Target, the sulfur reduction protein DsrE from Thermodesulfobacteriota: MEKQKLLFILSKGFEKSGGATRAMQFASIAAQTGNHVEVFLIDDAIHWAQIGMAEGIRSSTGEHLKDLLDDLIVHKSPIHVCKACADKRLISPDDLIEGAKISSGADLVKMMVDPEYKVFTF

Starting nanobody: QVQLQESGGGLVQAGSSLRLACAATGSVGYIYNMGWYRQAPGKQRGMVAIIPRIGLTFYADSVKGRFTISRDNAKNTVYLQMNSLKPEDTATYYCHAMASPRRGLKSDVKSYWGQGTQVTVSS

Predicted structure:
Amino acid sequence: MEKQKLLFILSKGFEKSGGATRAMQFASIAAQTGNHVEVFLIDDAIHWAQIGMAEGIRSSTGEHLKDLLDDLIVHKSPIHVCKACADKRLISPDDLIEGAKISSGADLVKMMVDPEYKVFTF
Amino acid sequence: QVQLQESGGGLVQAGSSLRLACAATGSVGYIYNMGWYRQAPGKQRGMVAIIPRIGLTFYADSVKGRFTISRDNAKNTVYLQMNSLKPEDTATYYCHAMASPRRGLKSDVKSYWGQGTQVTVSS
Repeated sequence: MEKQKLLFILSKGFEKSGGATRAMQFASIAAQTGNHVEVFLIDDAIHWAQIGMAEGIRSSTGEHLKDLLDDLIVHKSPIHVCKACADKRLISPDDLIEGAKISSGADLVKMMVDPEYKVFTF
Repeated sequence: QVQLQESGGGLVQAGSSLRLACAATGSVGYIYNMGWYRQAPGKQRGMVAIIPRIGLTFYADSVKGRFTISRDNAKNTVYLQMNSLKPEDTATYYCHAMASPRRGLKSDVKSYWGQGTQVTVSS
């Protein structure tokens, strides 16, 4: 299969944890099959990258959000946390899991306008 | 290293309240969050409530509106106030913490669990 560049934008927090887990599962599968995957967390979804938060989230079919994040990290798939969203919530880089980083809206838009990226919102 | 000690479990009738407490002791360092999980026989351990050091508290849908998690910063203690208890709340309740020796030492972040306290709600 041809390798693709995929950008996953997640915006939902704990009220939609099943959907967030499913989106992360698809991102993990894409990375496992050799694609370049970027995950960008905005709004309440930034909490998925906050240390200790994903440990408690398991889908109805048994997928564990923490395990999916770890898999993305093993595959070197960048996990971006929106700077403005983190600042509003007083979350610093020190509060984020290893492998996640603070990124700007400009970083996101650069990928969104790049025709090589397939962009998915969840 | 962190030791977690739960207390406050017991046998109560449906509709009653209980308050669980969990104290973190030892070389505590920096605690990123504390929380409560529960496991009934034959079920997976599931999240009940998480109180992060920074940000909003979170609850499982099944307990939202009935349970309240809180913390006492001076005592490194978290509490779970459980109101309107139902038979389906019957489980072993485990305290959980994520901590490291210092804030930002992410490779040293570890998960710590208490021994568990039994909550039994009779109909």

The starting nanobody covered a site of loops and helices. Its CDR1, CDR2 and framework gathered around target Q50 to G56, with CDR2 also reaching F14 and H47, while CDR3 lay along the acidic stretch from S92 to E98. Numbering is sequential along each chain and follows no antibody scheme. All structures and outcomes here reflect a prediction model's reading of the interface, and none was measured in a laboratory.

## Mutant 1: G104->Y

Binder G104, in CDR3, only grazed target D94. With tyrosine there, the mutant was a far poorer predicted binder than the start. No reliable pose emerged, so the contacts offered no explanation, although the loop may not accommodate a rigid ring.

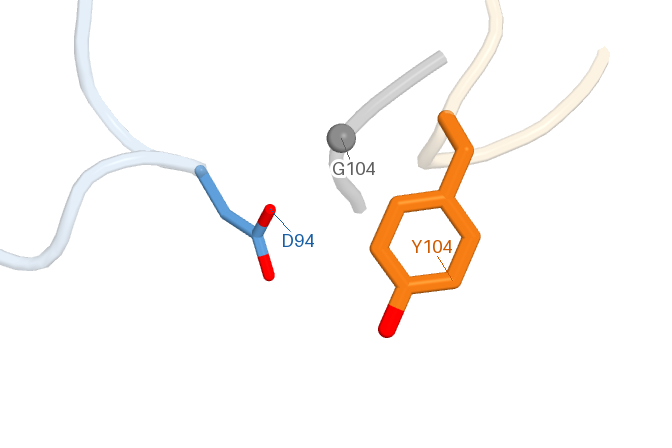
G104->Y near target D94, with the old side chain gray, the new one orange and target residues blue. Here and below, any dashes link polar atoms that lie close in one sampled model; the discussion ignores those that don't recur across predictions.

## Mutant 2: L56->R, G104->R, K106->R, S107->G

Binder L56 had no stable contact, while G104 and S107 brushed target D94 and E98. Binder K106 hydrogen-bonded to the backbone of target P93 and L96 and lay against D94, L96 and E98.

Together the substitutions were predicted to be harmless, and the start remained the running best. R56 formed salt bridges with target E15 and D44, R104 formed one with D95, and G107 bonded to E98 through its backbone. R106 kept both of lysine's hydrogen bonds. Binder Y37 and R103 each lost a hydrogen bond, perhaps offsetting the gains.

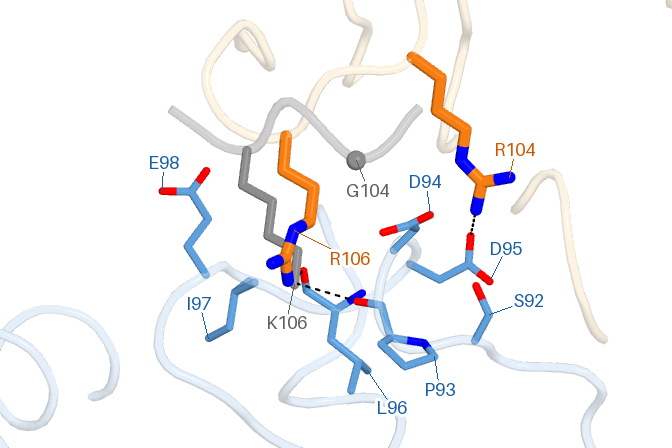
K106->R and G104->R beside target S92 to E98.

## Mutant 3: Y30->R, F58->Q, G104->D, K106->R

Binder F58 rested against target F14, H47 and M53, and Y30 skimmed D95. G104 and K106 had their starting contacts.

This mutant came out far behind in the prediction. Of the ring's partners, Q58 kept only target F14. D104 found no steady partner, R30 only grazed D94, and R106 behaved as before. Lost aromatic packing and an acid placed near an acidic surface were both plausible causes, but could not be separated.

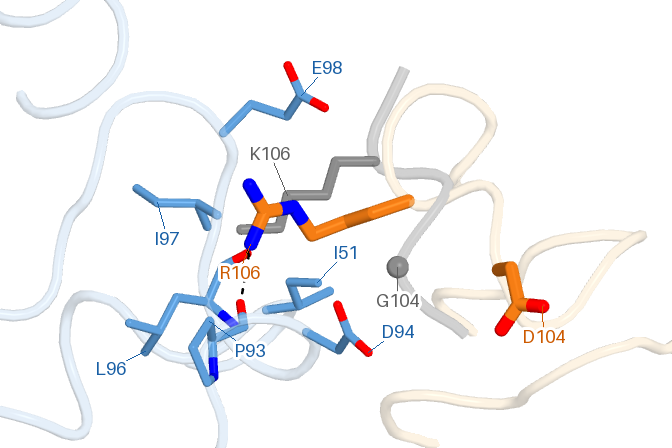
K106->R and G104->D with target I51, P93, D94, L96 and E98.

## Mutant 4: N33->Y

In CDR1, binder N33 hydrogen-bonded to the backbone of target I51 and G52 and sat against G52. The tyrosine mutant outperformed the start in silico and became the running best. Y33 gave up the hydrogen bonds but still covered G52, and binder H96 gained contact with target E55. A flat ring may suit the backbone that a glycine leaves exposed.

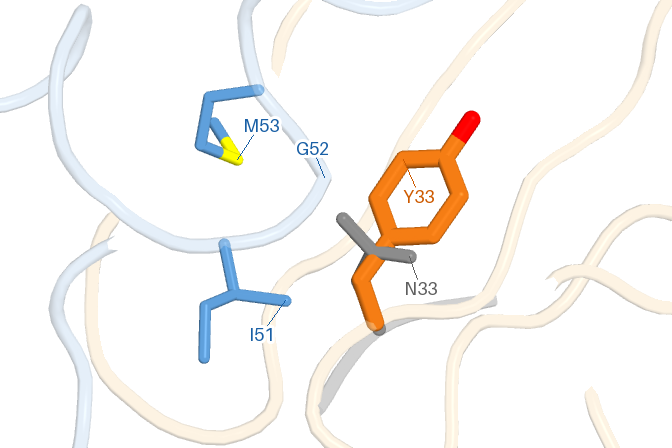
N33->Y beside target I51, G52 and M53.

## Mutant 5: I54->A

Binder I54, in CDR2, touched target L90 and bonded through its backbone to target Q50. Alanine was predicted to be harmful. The backbone bond survived but the L90 contact disappeared, suggesting that a methyl group was too short to contribute.

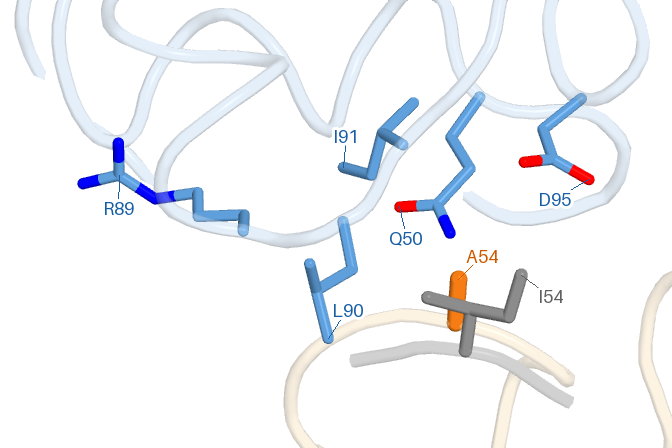
I54->A near target Q50, R89, L90 and I91.

## Mutant 6: K106->V

Binder K106 linked CDR3 to the backbone of target P93 and L96. Its replacement with valine gave a much poorer predicted binder. The pose shifted, leaving V106 in only glancing contact with target I51, E55 and K66, and binder Y37 lost its hold on target G56. Valine has neither the reach nor the side-chain donors of lysine and arginine, so an anchor had probably been removed.

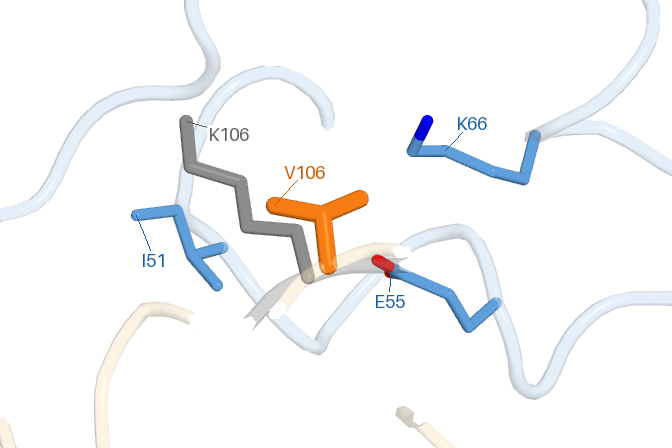
K106->V with target I51, E55 and K66, the old binder overlaid on the new pose.

## Mutant 7: I54->N

The running best still had binder I54 against target L90, with its backbone bonded to target Q50. Asparagine came out ahead in the prediction and was carried forward alongside Y33.

N54 hydrogen-bonded to target Q50 and the backbone of R89, and touched I91. Binder Y30 gained a hydrogen bond to target D95, and the salt bridge from binder R103 moved from D95 to D94. A compact amide apparently used polar partners that the side chains of isoleucine and alanine could not.

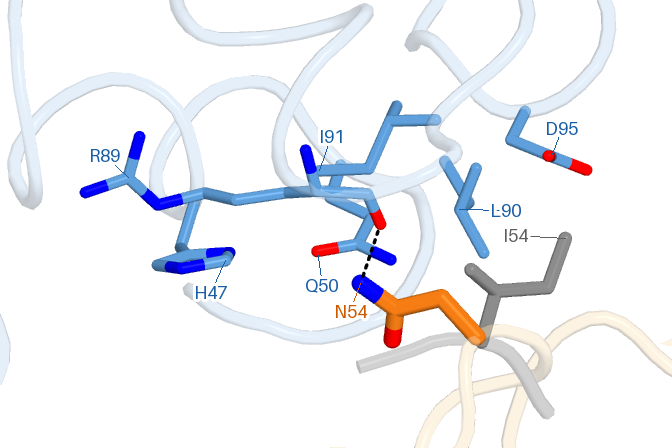
I54->N among target Q50, R89, L90, I91 and D95.

## Mutant 8: I50->Q

In the running best, binder I50 nestled against target F14 and M53. The glutamine mutant underperformed in silico. It kept both contacts but formed no hydrogen bond, so the likely cost was a polar group left unsatisfied on a hydrophobic patch.

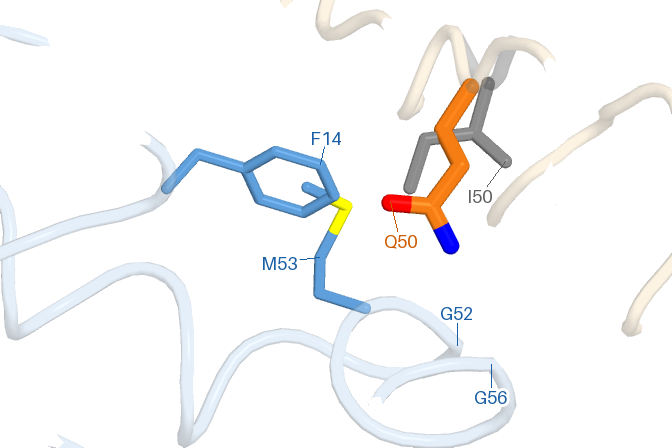
I50->Q beside target F14, G52, M53 and G56.

## Mutant 9: Y33->N

This substitution returned binder Y33, which covered target G52, to the starting residue. The reversion was predicted to be harmful. N33 regained its bonds to the backbone of target I51 and G52, but binder Y30, Y37 and N54 each lost one. As in mutant 4, the ring seemed more useful than the amide in these surroundings.

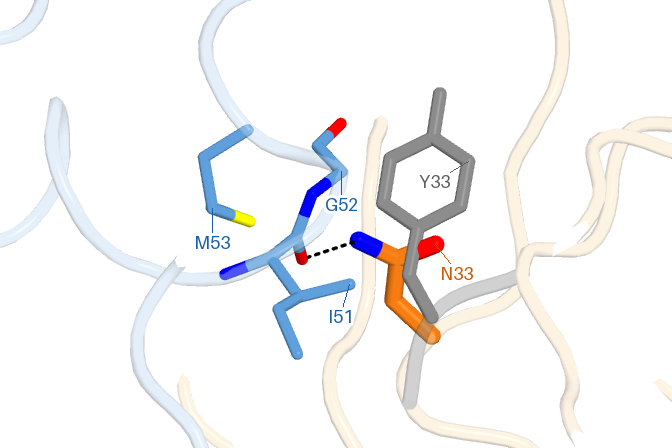
Y33->N next to target I51, G52 and M53.

## Mutant 10: P52->F

Binder P52 contacted target Q50 and M53. Phenylalanine came out about level in the prediction and was not retained. F52 met the same two residues, while gains and losses elsewhere may have balanced. The position evidently had room for a larger nonpolar group.

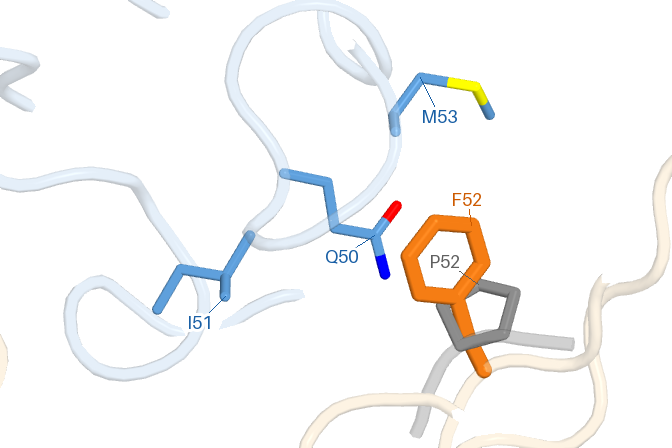
P52->F with target Q50, I51 and M53.

## Mutant 11: N54->H

Binder N54 bonded to target Q50 and the R89 backbone and touched I91. With histidine, the design was a far poorer predicted binder. H54 made only a backbone bond to target Q50. Polarity alone therefore seemed insufficient, and the bulkier ring probably could not reproduce the amide's geometry.

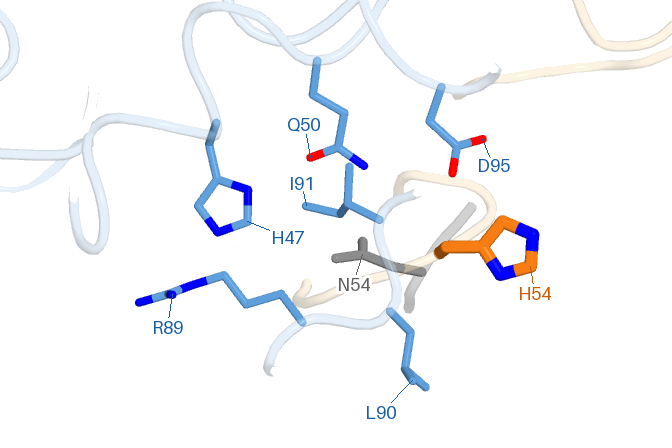
N54->H near target Q50, R89, L90 and I91.

## Mutant 12: Y32->V

Binder Y32 leaned on target I51. Valine underperformed by a wide margin in silico. It still touched I51, and the hydrogen bond from binder Y30 to target D95 was lost, but that bond had also vanished harmlessly in mutant 10. The contacts thus explained little, although a short, branched side chain may have filled the space poorly.

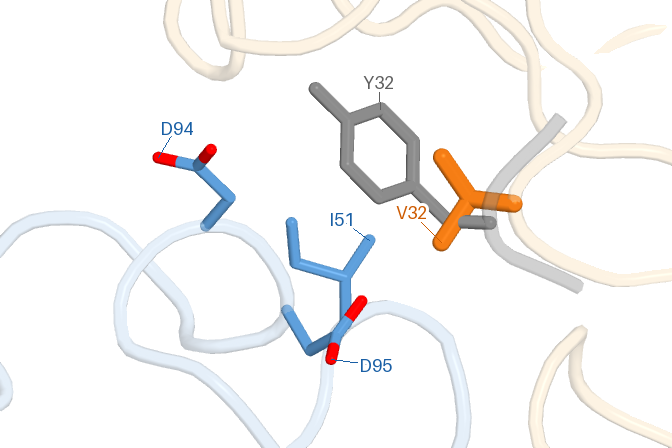
Y32->V beside target I51, D94 and D95.

## Mutant 13: F58->Y

This substitution added a hydroxyl to binder F58, the ring against target F14, H47 and M53. It was predicted to be very harmful. Y58 kept all three contacts and even hydrogen-bonded to H47, so the contacts did not account for the drop. Burying the hydroxyl may have cost more than the bond returned.

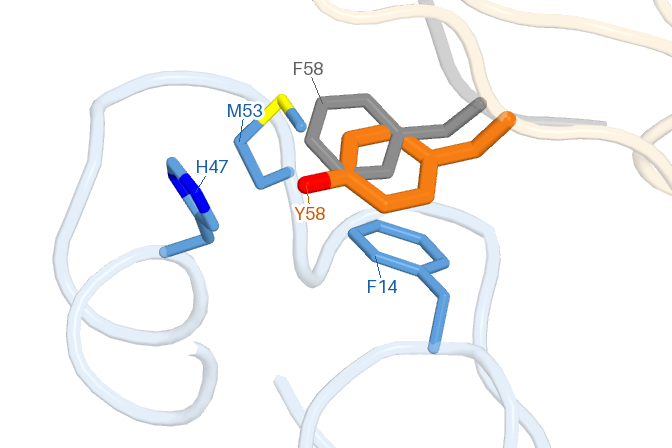
F58->Y against target F14, H47 and M53.

## Mutant 14: F58->Y, R103->Y, S107->H, V109->L

Binder F58 occupied its usual patch, and R103 hydrogen-bonded to target S92 and formed a salt bridge with D94. Binder S107 brushed target E98, and V109 touched I51.

The combination came out behind in the prediction. Y58 now met target F14 and I57. Y103 bonded to S92 and D95 but could form no salt bridge, while H107 and L109 echoed the old contacts. The loss was smaller than with F58->Y alone, suggesting partial compensation that could not be assigned to one substitution.

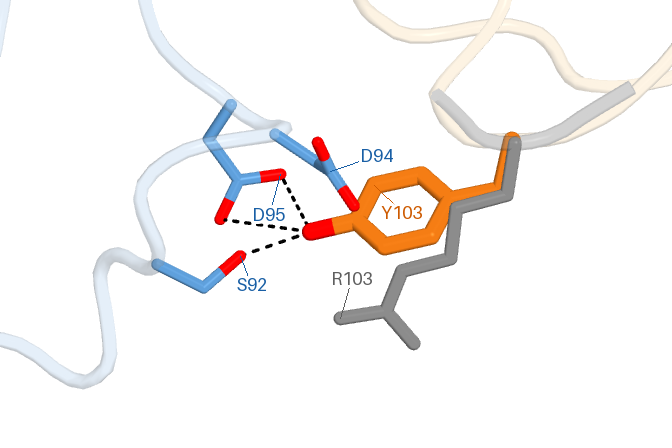
R103->Y with target S92, D94 and D95.

## Mutant 15: Y33->L, F58->W, G104->N, K106->Y

Binder Y33 covered target G52, F58 met F14, H47 and M53, G104 grazed D94, and K106 held the backbone of P93 and L96.

The mutant was a much poorer predicted binder. L33 additionally reached target M53, W58 reached W48, and N104 settled against D94. Y106 touched I51 and E98 but made neither backbone bond. That loss recalled mutant 6, though any of the substitutions could have contributed.

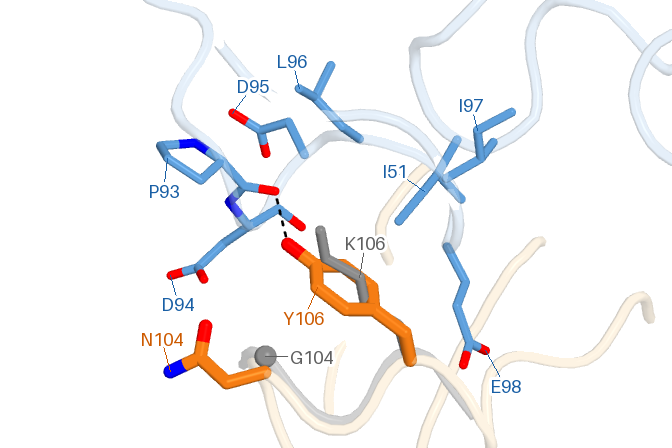
K106->Y and G104->N near target I51 and P93 to E98.

## Mutant 16: Y32->R, Y33->N, I50->Q, S107->R

Binder Y32 and Y33 lay against target I51 and G52, binder I50 met F14 and M53, and S107 brushed E98.

This mutant outperformed the running best in silico and replaced it. R32 kept the I51 contact and engaged target D94 through a salt bridge and a backbone hydrogen bond, while R107 formed a salt bridge with E98. Binder N33 and Q50 bonded to the backbone of target G52 and M53, respectively, and framework Q44 and R45 reached target R58.

Y33->N and I50->Q had each been predicted to be harmful alone. The arginines may have outweighed them, or the glutamine may have fitted better once it had a hydrogen-bond partner. Neither arginine was tested separately.

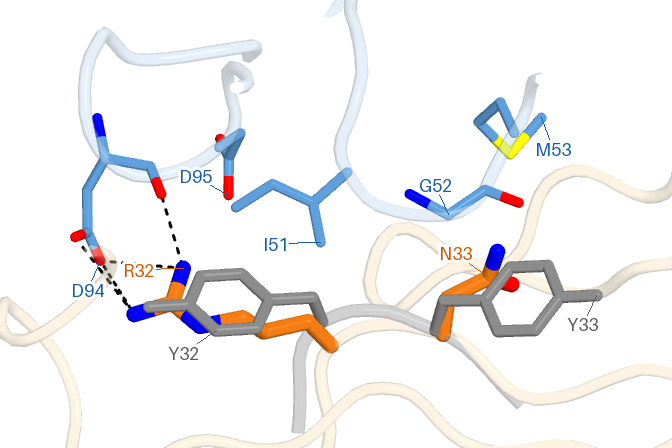
Y32->R and Y33->N with target I51, G52, M53, D94 and D95.

## The final design and the target's preferences

Mutant 16 was the overall best: QVQLQESGGGLVQAGSSLRLACAATGSVGYIRNMGWYRQAPGKQRGMVAQIPRNGLTFYADSVKGRFTISRDNAKNTVYLQMNSLKPEDTATYYCHAMASPRRGLKRDVKSYWGQGTQVTVSS

It differed from the start by Y32->R, I50->Q, I54->N and S107->R and was a far better predicted binder, with a confidently modelled interface. N54 was retained but no longer showed a steady target contact.

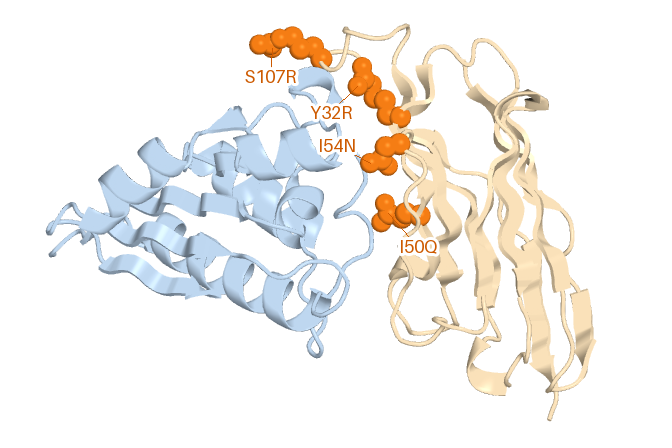
The final complex, with the target pale blue, the binder pale orange and side chains that differ from the start as orange spheres.

The predictions favored a long, basic side chain at binder position 106 to hold the backbone of target P93 and L96, and phenylalanine at 58 against target F14, H47 and M53. Binder position 32 suited a large residue against target I51, and the best combination placed arginines at 32 and 107 opposite target D94 and E98. Asparagine was preferred at binder position 54. Tyrosine at 33 and isoleucine at 50 were favored in single comparisons, although amides bonded to the target backbone served in the final combination.

The substitutions to avoid, according to the predictions, were valine at binder position 32 or 106, alanine or histidine at 54, and tyrosine at 58 or 104. Added salt bridges or hydrogen bonds did not by themselves ensure a better predicted binder.